# Mutating an antibody interface on a WYL domain-containing protein

The target, a WYL domain-containing protein from Actinomycetes: MSCVEPTGDPVHRPEGFDLAESWREIADEVDRRRTPLEIQAICVPHGIGLLRMGLGDRLEVGGSTADGRIEVVIRGYNEHTLAGELAGLIEWLEVTGPPGVRDHLASIGNALVERYG

The starting antibody Fv: VH: EVQLVESGGGLVQPGGSLRLSCAASGFTSSSYVVHWVRQAPGKGLEWVAYIKTSPSYPYYADSVKGRFTISADTSKNTAYLQMNSLRAEDTAVYYCARAPTRLNPDGTTRLYWGQGTLVTVSS VL: DIQMTQSPSSLSASVGDRVTITCRASQSVDYGVAWYQQKPGKAPKLLIYSDSRLQSGVPSRFSGSRSGTDFTLTISSLQPEDFATYYCQQIGEDSFTFGQGTKVEIK

In silico complex, binder last:
Amino acid sequence: MSCVEPTGDPVHRPEGFDLAESWREIADEVDRRRTPLEIQAICVPHGIGLLRMGLGDRLEVGGSTADGRIEVVIRGYNEHTLAGELAGLIEWLEVTGPPGVRDHLASIGNALVERYG
Amino acid sequence: EVQLVESGGGLVQPGGSLRLSCAASGFTSSSYVVHWVRQAPGKGLEWVAYIKTSPSYPYYADSVKGRFTISADTSKNTAYLQMNSLRAEDTAVYYCARAPTRLNPDGTTRLYWGQGTLVTVSS
Amino acid sequence: DIQMTQSPSSLSASVGDRVTITCRASQSVDYGVAWYQQKPGKAPKLLIYSDSRLQSGVPSRFSGSRSGTDFTLTISSLQPEDFATYYCQQIGEDSFTFGQGTKVEIK
């Protein structure tokens, strides 16, 4: 497992403008805004640990469904990037909405079949 | 309307094998989950196995691991339970239950059940 | 493996009674509990999932709740069609274990 996003120093500076603190605050805001997309999915129960390892805080785990899978909400940067991340998780995960990420997943699947089928 | 029909039950000797089928009609989804649940005569329910199709991911109760194999053939709209090394304690009515993988917007799904098929393991 | 212990094993009740059935899990249950109703010769019917969520088409007299590892199914006013056996089922990472059942009989 790799660390994705180191951020800056603690905020300890006295009053006044601090360029390092301001840059870190901007970077933190950009990081939060970089995962504005939320998608809904369902996951087989023993896949939750794997999803948490890969997605970290972007994963919100909900309750079970009537068929024994687990509802999750996943945050991502945009539909294209998130679909790329989720393509490797298809064994455990079914994306239920919104449709944009699912369309990108289908496109990835088609490309893989064309290249390697 | 959606209907599930289990088949393949019957009388078998200890150590023998059977293959149960769960065939669906009226089920339009190519991606679904299947549970097998069994009930010994006069006893309670016991979960046996689970599979999510497309891609396939099987999952088993400890009591059947290594002896039973769940699978699905989506082209035939049929799920299977291959039961090997059968024991007297496997005697039960075996039910299948299915749901499409896609949930309704309110997070609900319809879990469809078959009528059950009897497996008797006896010499 | 998680064990689900239901109590009572059986009970007798009259139409209109409030009925409470309890399941206790041997370990923490991460993804909740489902409740099923089964009548003789029939497949189980899902009533409640995720501890307290009512399945579509199930009457509102059925409710579920959770307190730690104790799970409860309540029928607020028993109807003639509610005489059946009830099962809890835990949804876990490794298993979908049922309780042993509670038979609700007419008094």

The site centred on the target's Ala66–Asp67 loop and its flanking strands, which carry Ser64, Gly68 and Arg69. Nearby lay a helical stretch from Pro45 to Arg52 and another bearing Ile90, Glu91 and Trp92. Antibody residues are marked HC (heavy chain) or LC (light chain), and unmarked residues belong to the target. Numbering is sequential along each chain.

All structures and binding effects here are computed predictions, not experimental findings. Each variant was built on, and compared with, the best design so far, called the working design.

## The Asp67 loop and the Ile42 patch

HC Val33Leu + LC Asp94Asn was predicted to boost binding and became the working design. HC Leu33 rested against Asp67 and Arg69, as valine had, and its extra length may have filled that space better. LC position 94 made no steady contact with either side chain. Elsewhere, HC Lys52 gained a hydrogen bond to the Glu91 backbone and HC Thr109 gained one to Asp67, while HC Tyr57 lost its bond to His46.

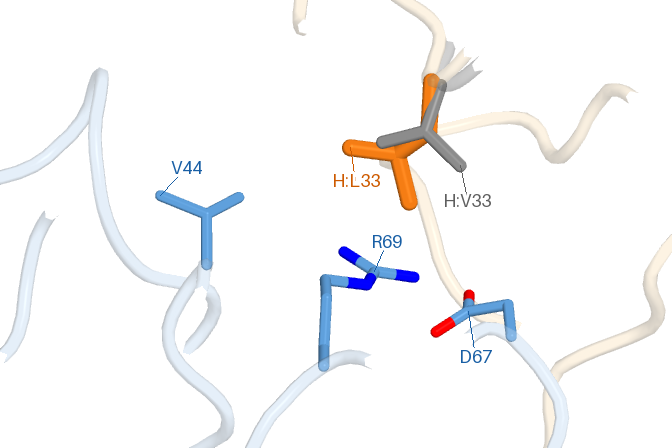
HC Val33Leu near Val44, Asp67 and Arg69, with the old binder laid onto the new pose, the old side chain gray, the new one orange and target residues blue. Dashes in these pictures mark polar contacts in a single prediction; the description keeps to bonds found in a majority of the models.

HC Leu103Ala was also predicted to boost binding, and it was carried forward. Leucine had leaned on Ile42 and Thr96, whereas alanine only grazed them and Glu94. Meanwhile HC Tyr50 gained hydrogen bonds to His46, and HC Lys52 gained one to the Ile90 backbone. Trimming the side chain may have let the heavy chain settle more comfortably.

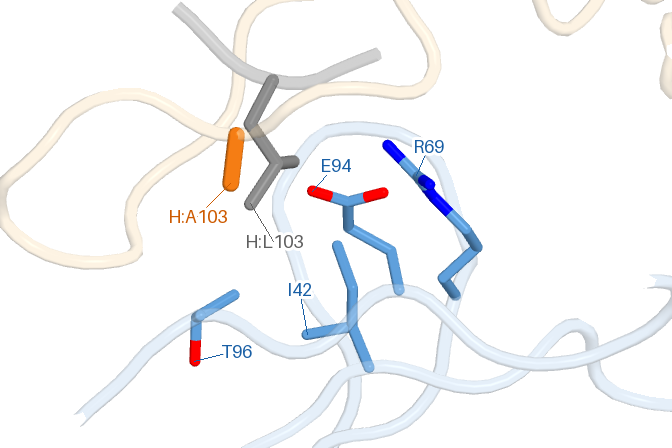
HC Leu103Ala beside Ile42, Arg69, Glu94 and Thr96.

## The His46 helix and the neighbouring loop

For LC Ser50Gly + LC Glu93Phe + LC Phe96Thr, the prediction was diminished binding. LC Glu93 had formed a salt bridge with Arg52 and a backbone hydrogen bond to His46. Phenylalanine lay against Ile48 and Gly49 but made neither polar interaction. LC Thr96 gave up the contact with Pro45, and LC position 50 remained marginal. Losing either the charge pair or the ring on proline could have mattered.

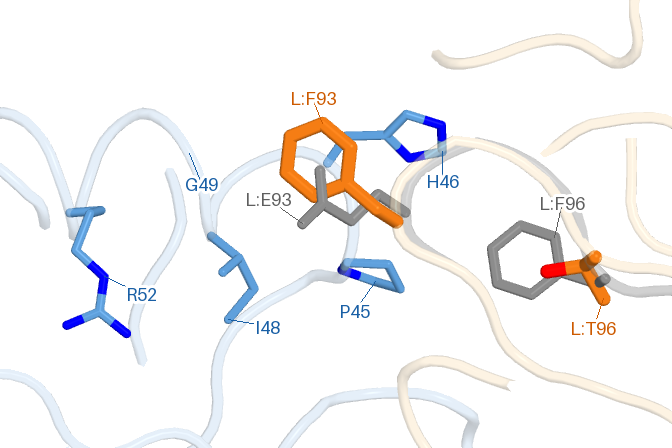
LC Glu93Phe and LC Phe96Thr with Pro45, His46, Ile48, Gly49 and Arg52.

HC Leu33Tyr + HC Ala99Ser + HC Thr109Ile was likewise predicted to diminish binding. HC Ser99 added a hydrogen bond to Asp67, but HC Ile109, lacking a hydroxyl, lost threonine's bonds to the Ala66 and Asp67 backbone. HC Tyr33 traded Asp67 for Val44, and HC Tyr50 lost some of its hold on Pro45 and His46. The added bulk may have suited this tight loop poorly.

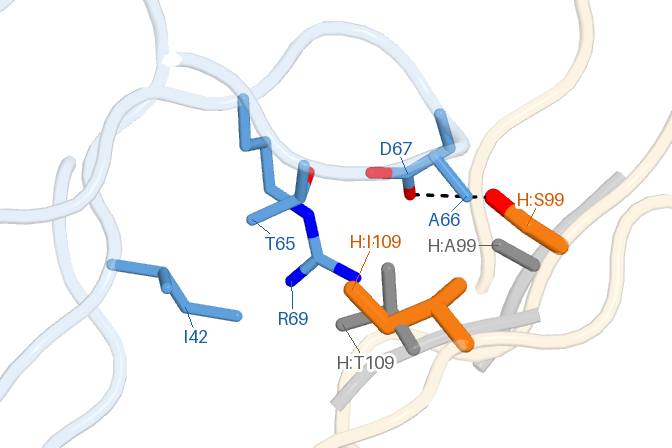
HC Thr109Ile and HC Ala99Ser among Ile42, Thr65, Ala66, Asp67 and Arg69.

The reversion LC Asn94Asp left predicted binding essentially unchanged, so asparagine stayed. It had only brushed His46, and aspartate made no steady contact. This indifference suggested that HC Leu33 had supplied the earlier gain, although the background had since changed.

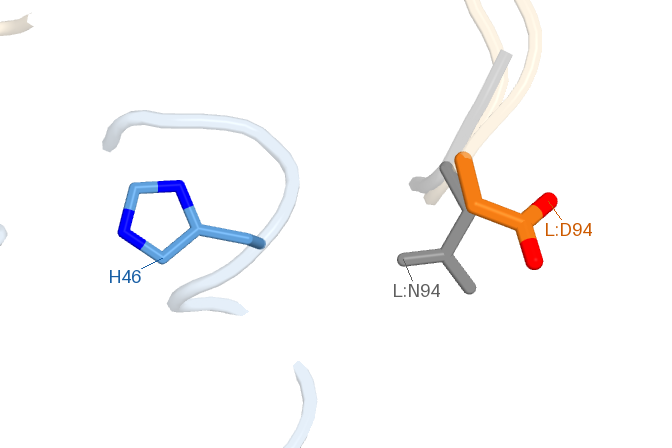
LC Asn94Asp near His46.

## Around Glu91 and Arg69

HC Pro55Ile made no appreciable difference to predicted binding and was not kept. Proline had touched Ile90 and Glu91, while isoleucine shifted to Glu91 and Trp92. HC Tyr50 lost its hydrogen bonds and packing with His46, and LC Ile91 picked up Gly68. These exchanges may have roughly cancelled.

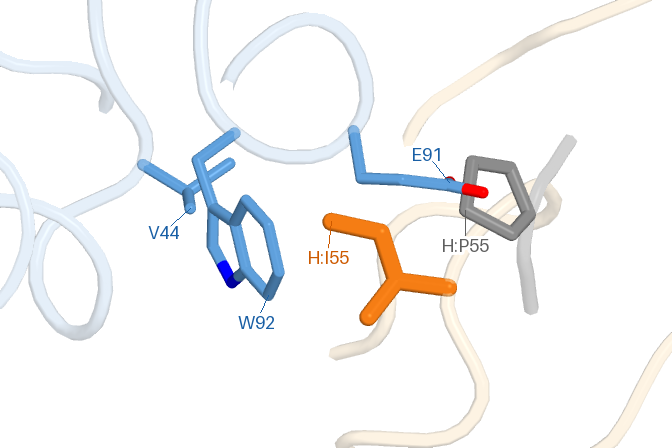
HC Pro55Ile near Val44, Glu91 and Trp92, with the old binder laid onto the new pose.

Predicted binding diminished with HC Thr109Glu. Glutamate reached Arg69 to form a salt bridge, but it also brought negative charge close to Asp67 and gave up threonine's hydrogen bonds to the loop backbone. HC His35 lost its bond to the Asp67 backbone too. The new charge pair apparently could not pay for the repulsion and the lost bonds.

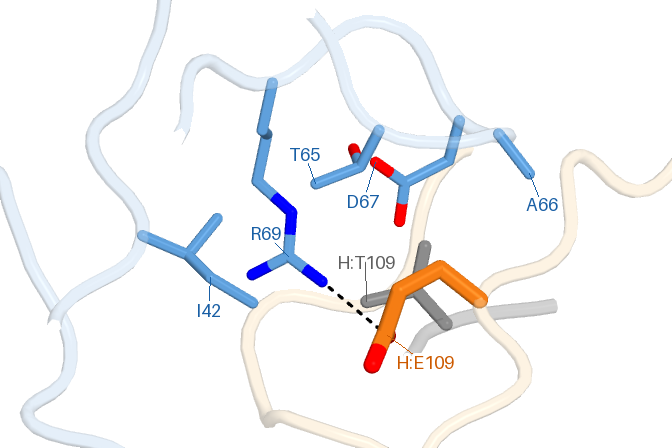
HC Thr109Glu with Ile42, Thr65, Ala66, Asp67 and Arg69.

HC Pro55Ile + LC Phe96Tyr was predicted to bind about as well as the working design and was set aside. HC Ile55 touched only Glu91. LC Tyr96 preserved the ring contact with Pro45, extended to Gly68 and hydrogen-bonded to that residue's backbone. Since HC Pro55Ile alone had been neutral, the extra bond seemed to add little here.

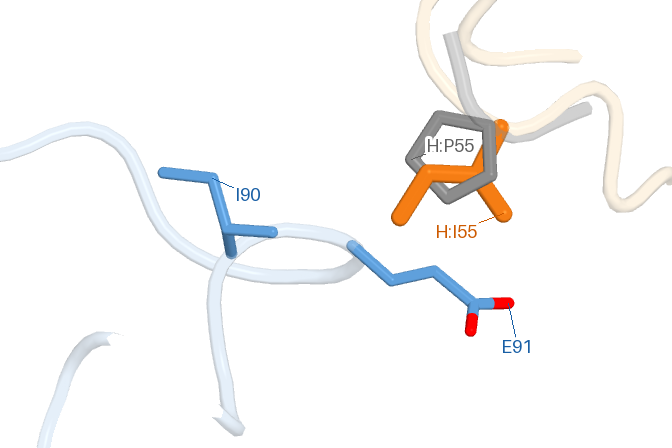
HC Pro55Ile beside Ile90 and Glu91.

## The Ser64 strand and the HC CDR3 loop

With LC Ser50Asn, predicted binding held steady, and serine was retained. Serine had only skimmed Gly63 and Ser64. Asparagine made firmer contact with Gly63, while HC Lys52 lost its bond to the Ile90 backbone. A little more contact with this strand brought no evident benefit.

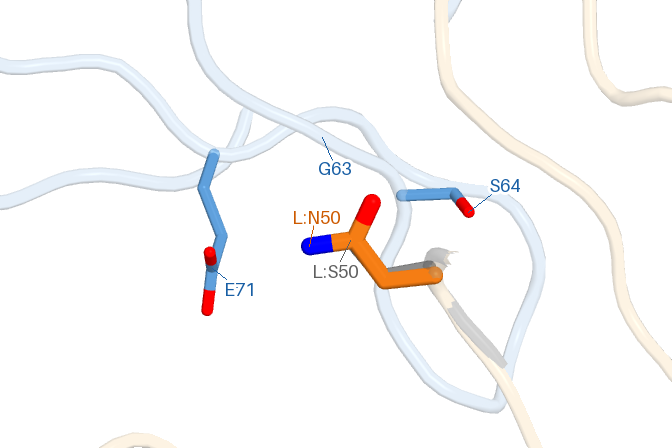
LC Ser50Asn near Gly63, Ser64 and Glu71.

HC Pro55Asn + HC Arg102Asn + LC Tyr49Met was predicted to diminish binding. The antibody adopted a different pose, in which HC Asn55 had no steady contact. HC Arg102 had sat near the target's own Arg102, whereas its replacement lightly touched Thr65 and Glu71. LC Met49 met Ser64, Ala66 and Gly68, where tyrosine had covered Thr65 and Ala66. With the whole pose shifted, no single mutation could be blamed.

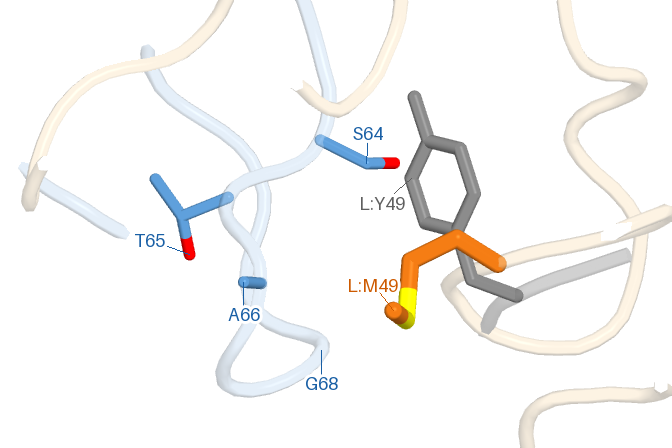
LC Tyr49Met with Ser64, Thr65, Ala66 and Gly68, with the old binder laid onto the new pose.

LC Ser50Asp had little effect on predicted binding and was not adopted. Aspartate touched Gly63 and, unlike serine, hydrogen-bonded to the Ser64 backbone, but its charge lay close to Glu71. That repulsion may have offset the new bond.

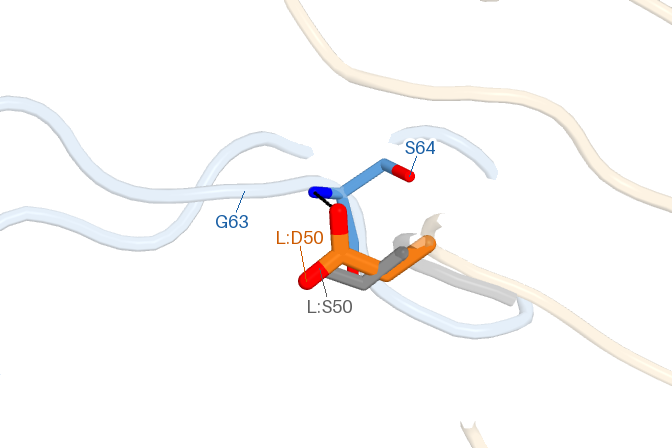
LC Ser50Asp beside Gly63 and Ser64.

HC Arg102Tyr was predicted to diminish binding sharply. It removed a positive charge near the target's Arg102 and put a ring against Glu94, both seemingly sensible changes. Farther away, however, HC Lys52 and HC Pro55 lost their hold on Ile90, and LC Glu93 lost its backbone bond to His46. Arginine may have helped position the antibody, though the contacts did not explain so large a drop.

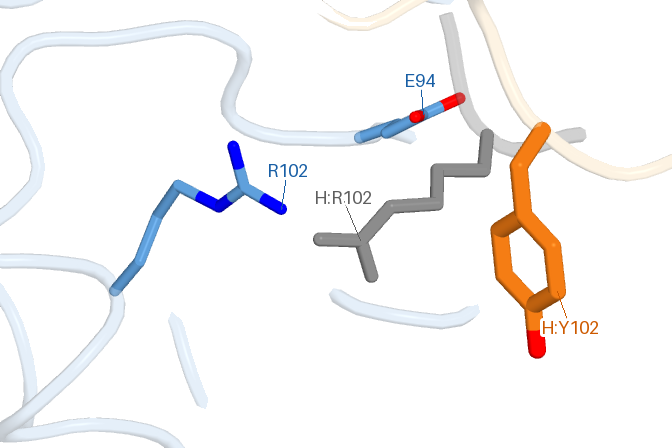
HC Arg102Tyr with the target's Glu94 and Arg102.

Diminished binding was also predicted for HC Tyr59Thr + HC Ala103Met. HC Thr59 lost the contact that tyrosine had made with His46. HC Met103 restored leucine's former packing against Ile42 and Thr96, while HC His35 and HC Tyr50 lost their bonds to the Asp67 and His46 backbones, respectively. This fitted a preference for a small residue at HC 103, although the missing tyrosine could also have been responsible.

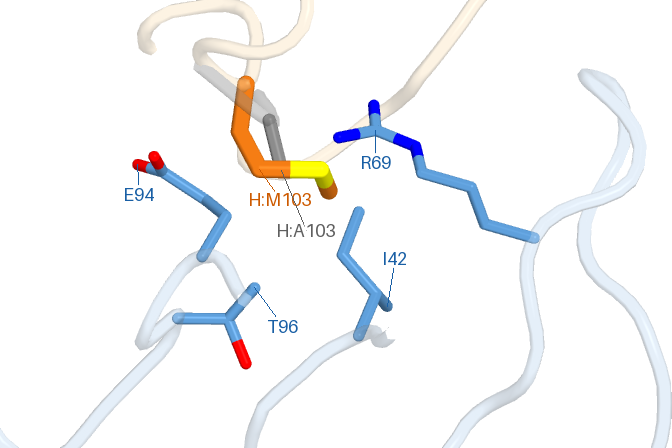
HC Ala103Met beside Ile42, Arg69, Glu94 and Thr96.

## Glu71 and the surface around Pro45

LC Arg53Thr was predicted to leave binding much as it was, and arginine remained. Threonine gave up the salt bridge with Glu71 and found no steady contact of its own. The pair may have been worth little because water and dissolved ions compete well for exposed charges.

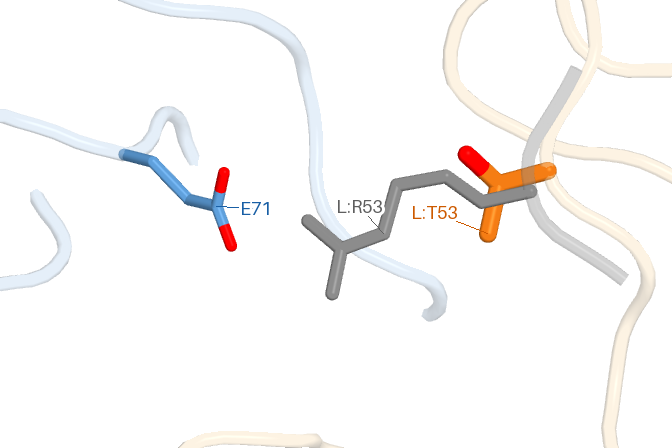
LC Arg53Thr near Glu71.

HC Tyr50Leu + HC Tyr57Lys + HC Thr109Ser greatly diminished predicted binding. No reliable pose emerged, so the new contacts could not be read. HC Tyr50 had spanned Val44, Pro45 and His46 and hydrogen-bonded to the histidine, HC Tyr57 had touched Glu91, and HC Thr109 had bonded to the loop backbone. Losing HC Tyr50's ring and hydroxyl was a plausible cause, but it was not tested alone.

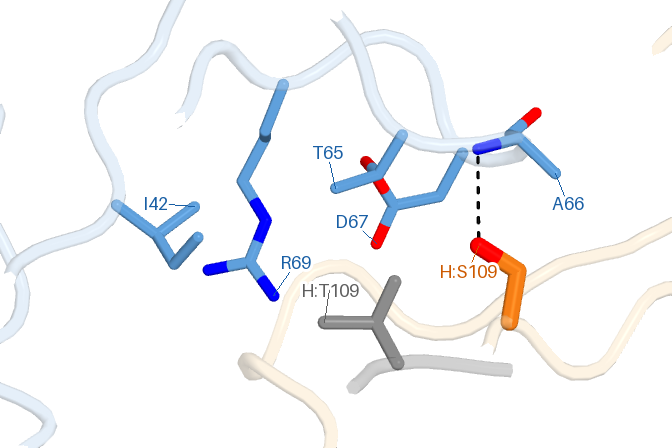
HC Thr109Ser with Ile42, Thr65, Ala66, Asp67 and Arg69.

HC Tyr57Leu + LC Gly92Leu + LC Phe96Tyr was predicted to boost binding and became the working design. HC Leu57 left Glu91 for His46 and Trp92, whose rings suit a hydrophobic neighbour. LC Leu92, like glycine, only grazed Pro45, and LC Tyr96 again bonded to the Gly68 backbone. HC Lys52 also gained contact with Trp92, and LC Ser50 bonded to the Ser64 backbone. Because LC Tyr96 had shown no benefit earlier, the gain may have depended on one or both leucines.

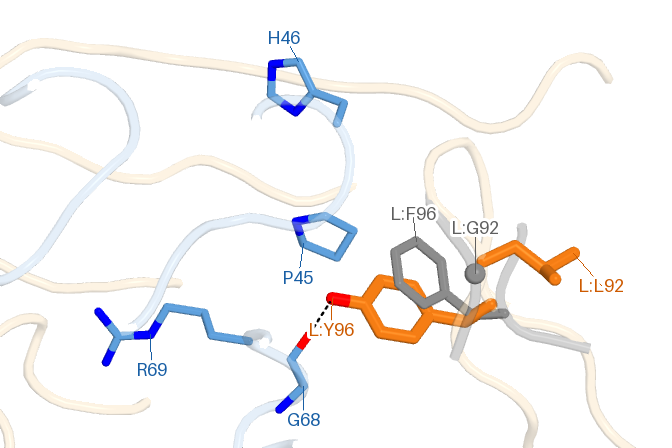
LC Phe96Tyr and LC Gly92Leu with Pro45, His46, Gly68 and Arg69.

LC Ser50Lys + LC Leu92Arg was predicted to diminish binding and was dropped. LC Lys50 formed a salt bridge with Glu71 but surrendered serine's bond to the Ser64 backbone. LC Arg92 remained at the fringe of Pro45. LC Tyr31 regained a backbone bond with Ser64 but lost its hydrogen bond to Arg52, and HC Lys52 left Trp92. The new charge pair apparently did not cover the losses.

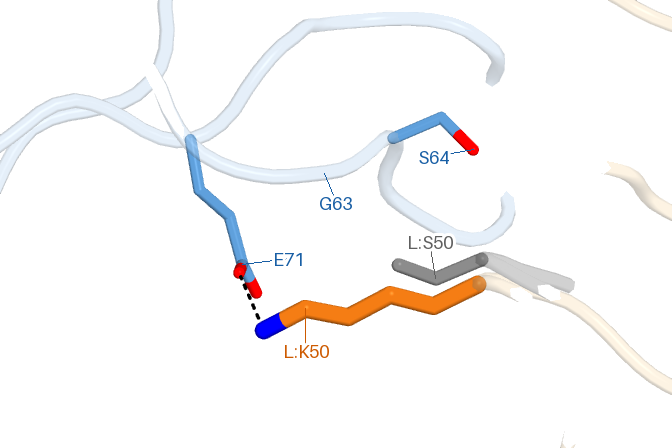
LC Ser50Lys near Gly63, Ser64 and Glu71.

## What the predictions favor at this site

The best design carried HC Val33Leu + HC Tyr57Leu + HC Leu103Ala + LC Gly92Leu + LC Asp94Asn + LC Phe96Tyr. It was predicted to bind far better than the starting antibody, with a confidently modelled interface.

Its sequence: VH: EVQLVESGGGLVQPGGSLRLSCAASGFTSSSYLVHWVRQAPGKGLEWVAYIKTSPSLPYYADSVKGRFTISADTSKNTAYLQMNSLRAEDTAVYYCARAPTRANPDGTTRLYWGQGTLVTVSS VL: DIQMTQSPSSLSASVGDRVTITCRASQSVDYGVAWYQQKPGKAPKLLIYSDSRLQSGVPSRFSGSRSGTDFTLTISSLQPEDFATYYCQQILENSYTFGQGTKVEIK

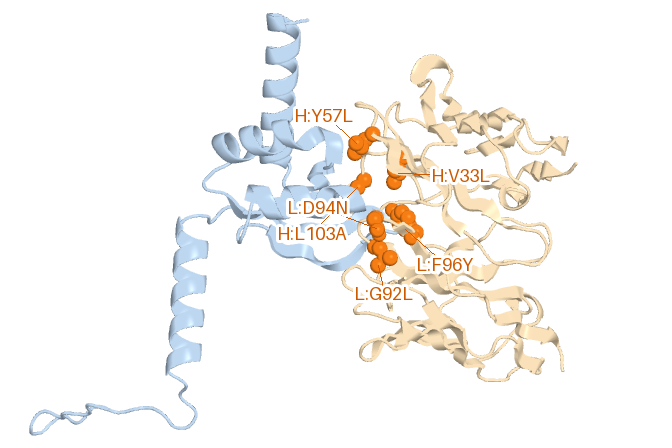
The whole final complex, with the target pale blue, the binder pale orange and side chains that differ from the start shown as orange spheres.

Around Ala66 to Arg69, the predictions favored close packing and hydrogen bonds to the target's backbone. HC Leu33 supplied a medium hydrophobic side chain, HC His35 and HC Thr109 supplied uncharged polar groups, and the backbone of HC Pro100 and HC Thr101 engaged Arg69. LC Tyr49 covered Thr65 and Ala66, while LC Tyr31 and the small LC Ser50 bonded to Ser64.

Around Pro45 and His46, the favored designs had aromatic rings at HC 50, HC 59 and LC 96, with LC Glu93 paired to Arg52. HC Leu57 bridged His46 and Trp92, and HC Lys52 bonded to the Ile90 and Glu91 backbone. Most of these preferences came from combined mutations or retained contacts, so they remained tentative.

The clearest single-mutation lessons from the predictions were to keep HC 103 small, keep arginine at HC 102 despite the nearby like charge, and avoid an acid at HC 109 beside Asp67. Salt bridges to Glu71 offered little, and LC 94 tolerated either asparagine or aspartate. Above all, the predictions argued against trading hydrogen bonds to the target's backbone for a new charge pair.